Our target is the integron gene cassette protein: MGWEYVIGTQEPAVLPDMIQRLAASLTYGSMYSLKQYSEGFILERDDASWPRALEVWLEEASGLEEIADGERYIYCLFHIAGEEGRVWRQQLEGVTSQFPEIFEWFEL

Our starting binder: NNETEEEKEARRKKIESLIVKILLLIISLIEAIENGDSKKTIESYAFMIRILLIILIETIKQAQ

Structure prediction before any mutation:
């Protein structure tokens, strides 16, 4: 399992609503909390030494082969592996793959 | 008229693309209903159709 994934689209205006839908798709234990920001979210662990478990952000492409410079996309960074990380990846990929005419899911 | 011909053509192509995507999603929604797919799956198609329709309407309004 890799730890960096991208959701690309030809309809960038849908991305803010997609962020909200991705956040809603996650299930996680009580040791985690979801922190929402204007352009993304972080799933945090109650552990000050390594608090970030998953980051999902709206980004603008620069230097990516798969997405033209200046295009908006969703960046997903998984800080943990194992079962929990795999379940979250499957949840985000599952939301994305329901709309194959709109979104592309790929690993960096 | 403050738009270039290139800008008008780009808007037309965006409108065409949105219409195709919406129609494909409507087909997917109808198939989901016919197959007895979950309420959550059906509502997901409806949600995305609504968003694309709003974008389409706003794009069309820019031409007026």
């Amino acid at each position: 399992m890799g730890w960096e994934y991208v959701i690309g689209t030809q309809e960038p205006a849908v991305l803010p609503d997609m962020i909200q839908r991705l956040a809603a798709s996650l299930t996680y234990g009580s040791m985690y909390s979801l922190k929402q920001y204007s352009e993304g979210f972080i799933l945090e662990r109650d552990d000050a030494s390594w608090p970030r478990a998953l980051e999902v952000w709206l980004e603008e492409a620069s230097g990516l082969e798969e997405i033209a410079d200046g295009e908006r996309y969703i960046y997903c960074l998984f800080h943990i592996a194992g079962e929990e990380g795999r379940v979250w990846r499957q949840q985000l990929e599952g939301v994305t793959s329901q709309f194959p005419e709109i979104f592309e899911w790929f690993e960096l | 008229n403050n738009e270039t011909e290139e800008e008008k053509e780009a808007r037309r192509k965006k409108i065409e693309s949105l219409i195709v995507k919406i129609l494909l999603l409507i087909i997917s929604l109808i198939e989901a209903i016919e197959n007895g797919d979950s309420k959550k799956t059906i509502e997901s198609y409806a949600f995305m159709i609504r968003i694309l329709l709003i974008i389409l309407i706003e794009t069309i309004k820019q031409a007026q």

Every structure and outcome here is computed; none comes from measurement.

## Positions 47 and 48

We put threonine in place of Phe47 and arginine in place of Met48, in the binder's second helix. Phe47 touches target Arg21, and Met48 touches target Phe99, Ile102 and Phe103. Now, when it comes to this pair, predicted binding gets far worse. No reliable pose emerges. Arginine may suit that oily patch poorly, though either mutation could be responsible.

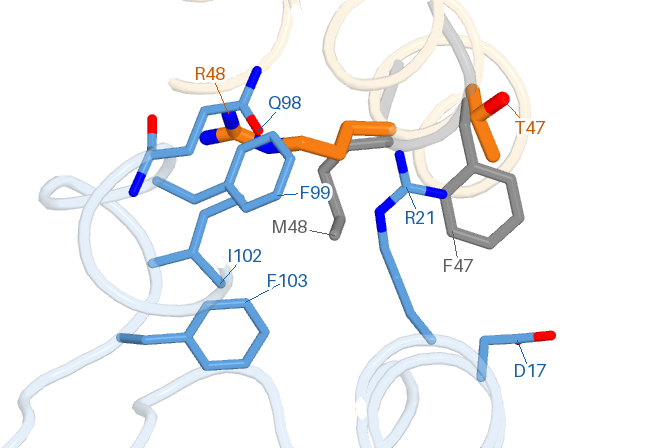
Thr47 and Arg48 overlaid on the earlier pose near target Arg21, Phe99, Ile102 and Phe103, with old side chains gray, new ones orange and target residues blue. The close-ups each come from a single predicted structure, whose polar contacts are dashed; some don't hold up in repeat predictions, and the text doesn't count them.

## Position 51

Change: leucine in place of Ile51, a second-helix residue against target Val14 and Asp17. Predicted effect on the binder's hold: tighter. The partners are unchanged, so leucine's different branching may simply fit better. This becomes the current lead.

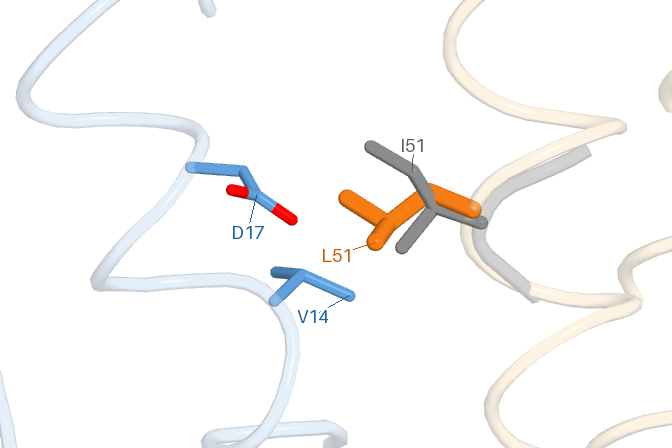
Leucine replacing Ile51, with target Val14 and Asp17.

## Positions 45 and 58

On the same helix, serine goes in place of Tyr45, which touches target Gln98 and Phe99, and aspartate in place of Glu58, which has no steady partner. Of the two designs, the better predicted binder is the variant, by far, and we keep both mutations.

Ser45 makes no lasting contact, while Asp58 meets target Ala13, near the like-charged Glu11. The binder shifts: its Leu18, Leu25 and Thr41 lose contacts, but Phe47 reaches target Phe99, and Lys14 and Arg50 form salt bridges with target Glu11 and Asp17, respectively. Removing the bulky tyrosine may permit this seating, though neither mutation is tested alone.

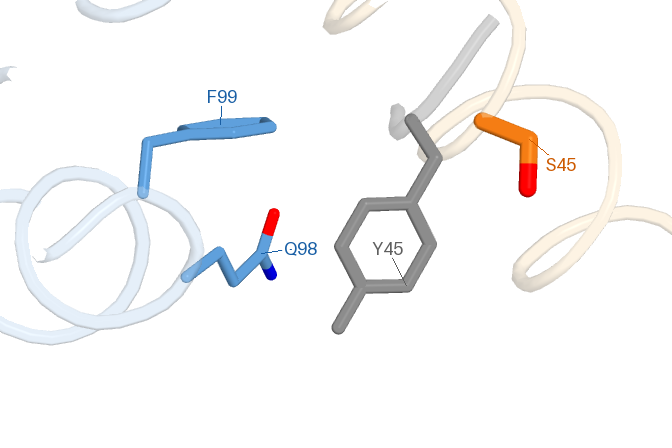
Serine replacing Tyr45, with target Gln98 and Phe99.

## Positions 43 and 50

Here we examine alanine in place of Glu43, which grazes target Arg21, and proline in place of Arg50, the partner of target Asp17. Predicted binding is greatly diminished, with no dependable pose. Proline cannot make that salt bridge and probably disrupts the second helix.

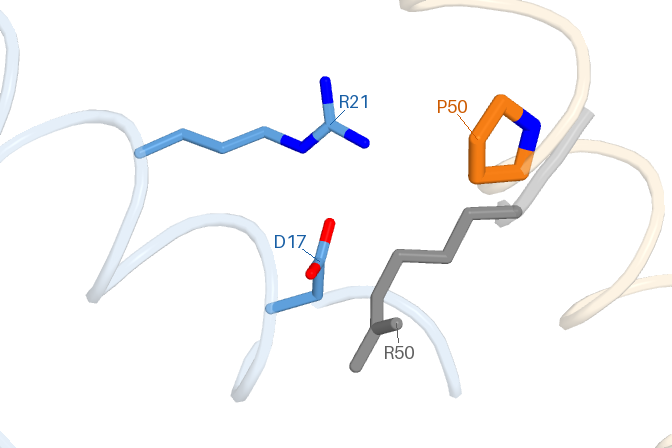
Proline replacing Arg50, with target Asp17 and Arg21.

## Position 54

Next comes tyrosine in place of Ile54, on the second helix against target Ala13, Val14 and Asp17. Predicted binding gets much worse, and the complex has no convincing arrangement. The ring is probably too large for this spot.

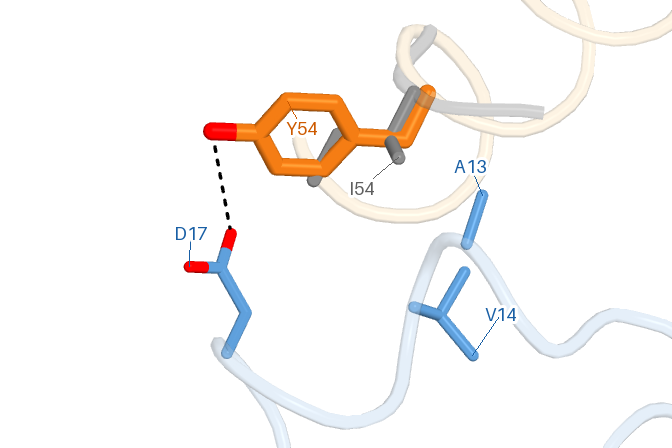
Tyrosine replacing Ile54, with target Ala13, Val14 and Asp17.

## Positions 47 and 54

Change: glutamine in place of Phe47, which now lies against target Asp17, Met18, Arg21 and Phe99, and lysine in place of Ile54, beside target Ala13, Val14 and Asp17. Predicted hold: far looser. The binder moves, Gln47 meets target Ala13, Lys54 has no steady partner, and both salt bridges vanish. Polar replacements presumably cannot sustain the hydrophobic packing.

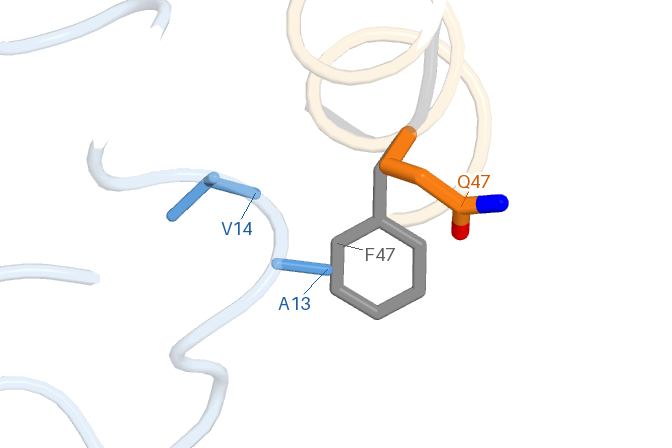
Glutamine replacing Phe47, with the old binder overlaid on the new pose, near target Ala13 and Val14.

## Positions 20 and 44

We try glutamate in place of Val20, a first-helix residue without steady target contact, and asparagine in place of Ser44, which brushes target Arg21, Gln98 and Phe99 from the second helix. Between this and the current lead, the predicted winner is the variant, so both mutations carry forward. Glu20 stays unengaged, while Asn44 hydrogen-bonds to target Arg21 and Gln98 and rests on Phe99. The amide's longer reach is a plausible, though unisolated, explanation.

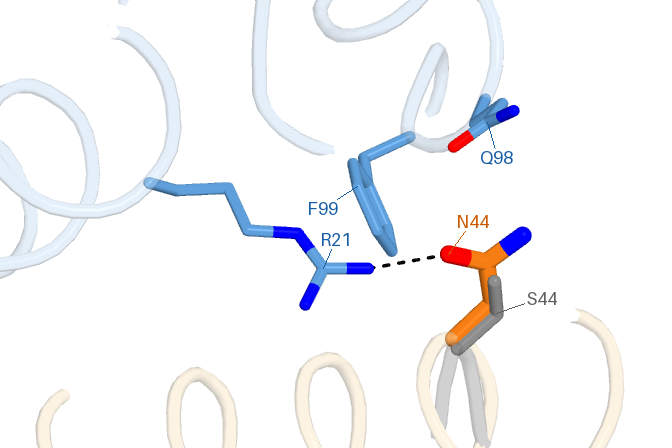
Asparagine replacing Ser44, with target Arg21, Gln98 and Phe99.

## Positions 47 and 52

Here we examine leucine in place of Phe47, which spans target Asp17, Met18, Arg21 and Phe99, and phenylalanine in place of Leu52, which skims target Ile102. Predicted binding is sharply diminished. Phe52 reaches target Glu101 and Ile102, but Leu47 keeps only Arg21 and Phe99, and the binder's Asn44 loses its contacts. The added packing apparently cannot compensate.

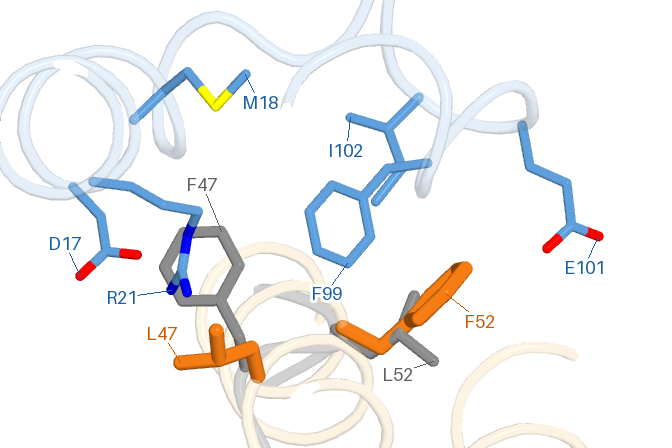
Leucine replacing Phe47 and phenylalanine replacing Leu52, with target Asp17, Met18, Arg21, Phe99, Glu101 and Ile102.

## Positions 44 and 51

Now take histidine in place of Asn44, which bonds to target Arg21 and Gln98, and serine in place of Leu51, by now nestled against target Val14, Ile102 and Phe103. Predicted binding gets far worse, with no trustworthy pose. Histidine may miss the amide's geometry, and serine may leave a hydrophobic gap.

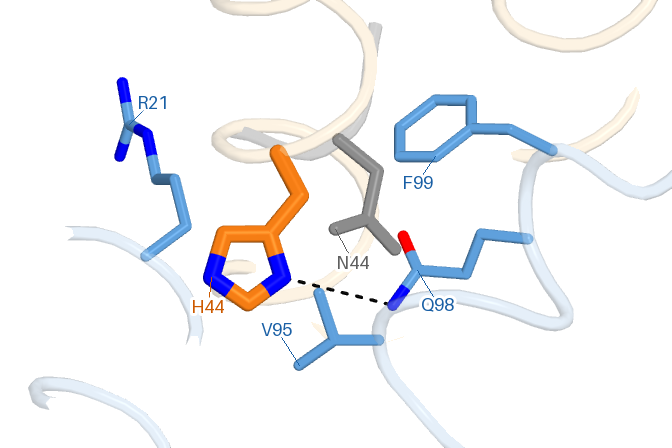
Histidine replacing Asn44, with target Arg21, Val95, Gln98 and Phe99.

## Position 51 again

Change: arginine in place of Leu51, the neighbor of target Val14, Ile102 and Phe103. Predicted hold: much looser. Arg51 forms a salt bridge with target Asp17, but the binder shifts. Despite some contacts gained elsewhere, its Lys14 and Arg50 lose their bridges, and Phe47 leaves target Phe99. A charge seems a poor trade for hydrophobic packing here.

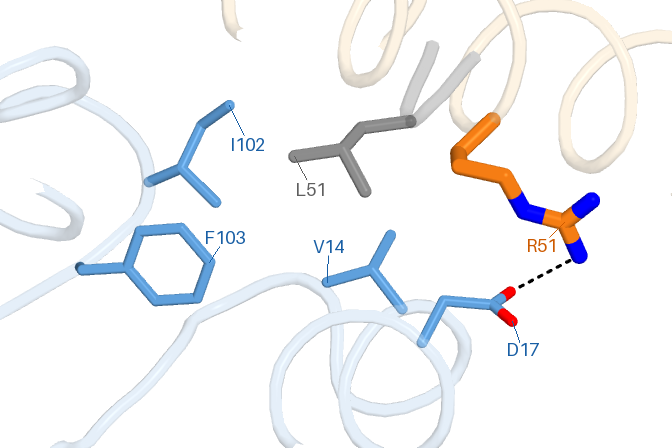
Arginine replacing Leu51, with target Val14, Asp17, Ile102 and Phe103.

## Position 21

On the binder's first helix, we put arginine in place of Lys21, which just reaches target Glu101. Of the current lead and this variant, neither is predicted to bind noticeably better, so lysine stays. The arginine forms a salt bridge with Glu101, but water may compete with such a peripheral pairing.

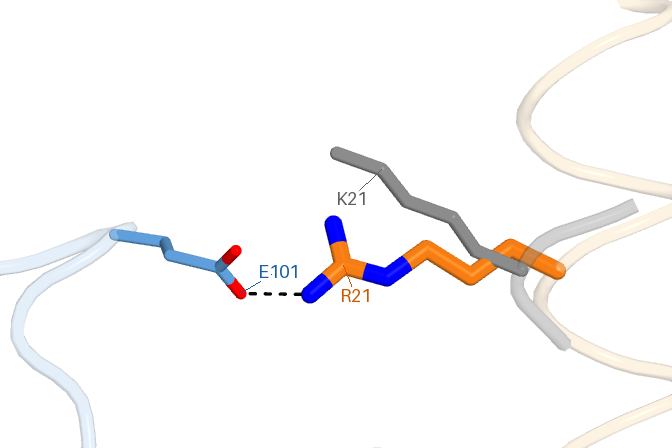
Arginine replacing Lys21, with target Glu101.

## Positions 47 and 50

Here we examine methionine in place of Phe47, which covers target Asp17, Met18, Arg21 and Phe99, and glutamate in place of Arg50, paired with Asp17. Predicted binding is greatly diminished. Met47 retains only target Arg21 and Phe99. Glu50 bridges to Arg21 but sits near the negative Asp17. Lost packing and repulsion may both contribute.

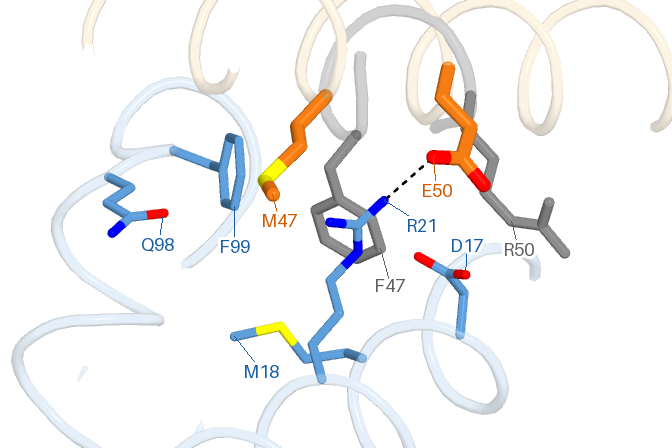
Methionine replacing Phe47 and glutamate replacing Arg50, with target Asp17, Met18, Arg21 and Phe99.

## Position 47 alone

When it comes to aspartate in place of Phe47, the ring over target Asp17, Met18, Arg21 and Phe99, predicted binding gets far worse. Asp47 forms a salt bridge with Arg21 but abandons the rest, and binder residues Asn44 and Met48 lose contacts too. This single mutation suggests that the ring's broad surface is worth more than an ion pair.

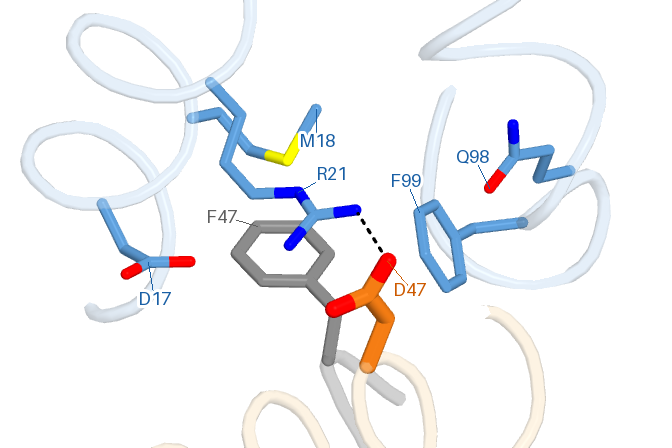
Aspartate replacing Phe47, with target Asp17, Met18, Arg21 and Phe99.

## Positions 14 and 43

Change: leucine in place of Lys14, the first-helix partner of target Glu11, and lysine in place of Glu43, which lightly touches target Arg21. Predicted hold: far looser, with no credible pose. Leucine cannot form the salt bridge, and Lys43 may repel Arg21; we cannot separate these effects.

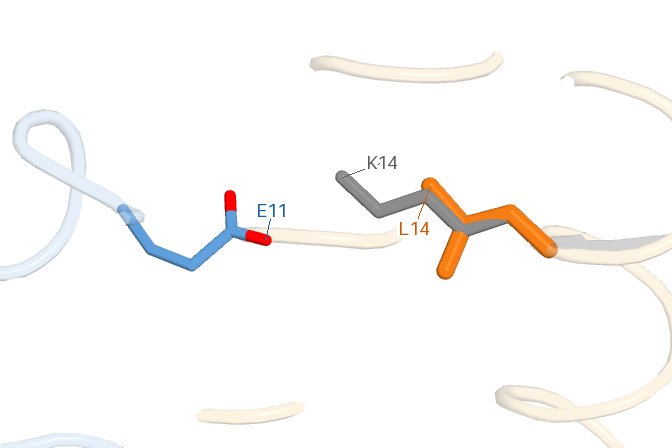
Leucine replacing Lys14, overlaid on the earlier pose, with target Glu11.

## Positions 43 and 54

We try glutamine in place of Glu43, at the fringe of target Arg21, and valine in place of Ile54, against target Ala13, Val14 and Asp17. Predictions put the variant about level with the current lead, which stays. Gln43 still grazes Arg21, and Val54 keeps Ala13 and Val14. A compact hydrophobic side chain seems sufficient at 54.

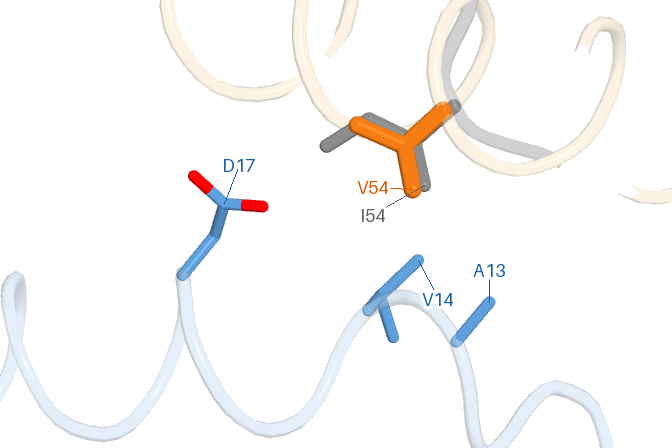
Valine replacing Ile54, with target Ala13, Val14 and Asp17.

## Positions 51 and 58

Here we examine two reversions: isoleucine in place of Leu51, which touches target Val14, Ile102 and Phe103, and glutamate in place of Asp58, beside target Ala13 and Glu11. Predicted binding is diminished. Glu58 still meets Ala13, but Ile51 swaps Ile102 and Phe103 for Phe99, and the binder's Asn44 and Met48 lose contacts. This fits the earlier preference for leucine, although Glu58 may contribute.

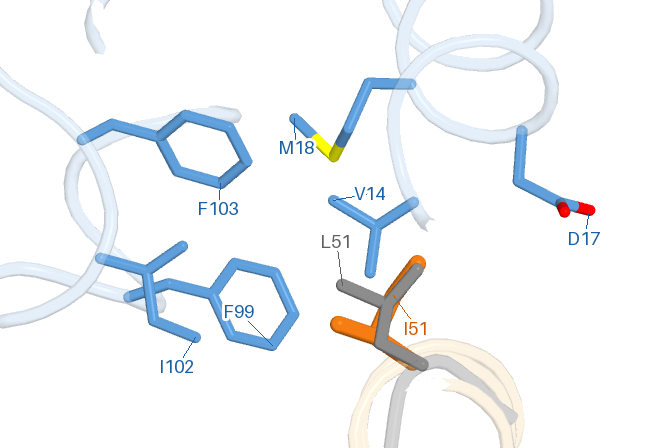
Isoleucine replacing Leu51, with target Val14, Phe99, Ile102 and Phe103.

## Position 40

Now, with serine in place of Lys40, a second-helix residue without a steady target partner, predicted binding stays about where it was. Serine finds no partner either, which probably explains the indifference. We retain lysine.

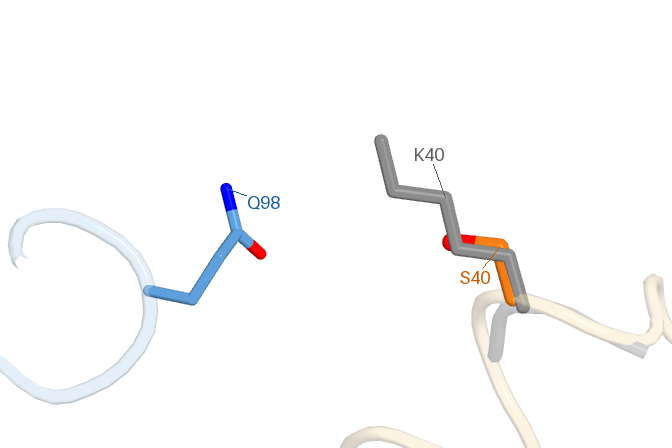
Serine replacing Lys40, with target Gln98.

## What this target wants

The best design carries Glu20, Asn44, Ser45, Leu51 and Asp58. It has a confidently modelled interface and is predicted to bind far better than the start.

Its sequence: NNETEEEKEARRKKIESLIEKILLLIISLIEAIENGDSKKTIENSAFMIRLLLIILIDTIKQAQ

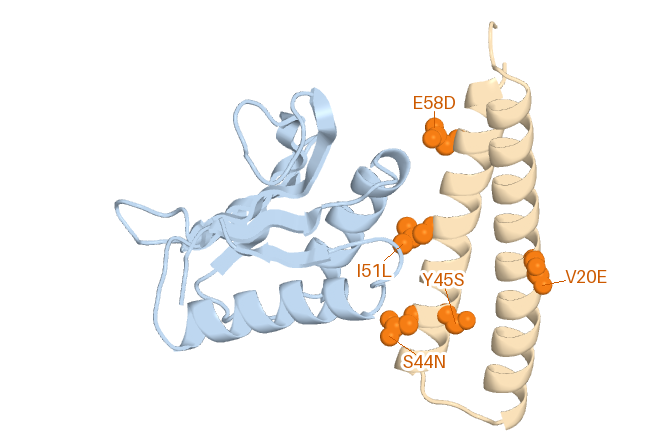
The final complex, with the target pale blue, the binder pale orange and side chains differing from the start as orange spheres.

The predictions favor a hydrophobic face on the binder's second helix. Phe47 spans target Asp17, Met18, Arg21 and Phe99; Met48 covers Phe99 and Ile102; and Leu51 fits against Val14, Ile102 and Phe103. A compact isoleucine or valine at binder position 54 meets target Ala13 and Val14, with the binder's Ile55 alongside.

Around that face, they favor designs with an amide at 44 for target Arg21 and Gln98, positive charges at 14 and 50 for target Glu11 and Asp17, and the pairing of Ser45 with Asp58, though none of these is tested alone. They discourage giving up the ring at 47, a charge at 51, a bulky ring at 54 and, probably, proline within the helix. A new salt bridge offers little predicted benefit at the rim, and accompanies a large loss when it replaces central packing.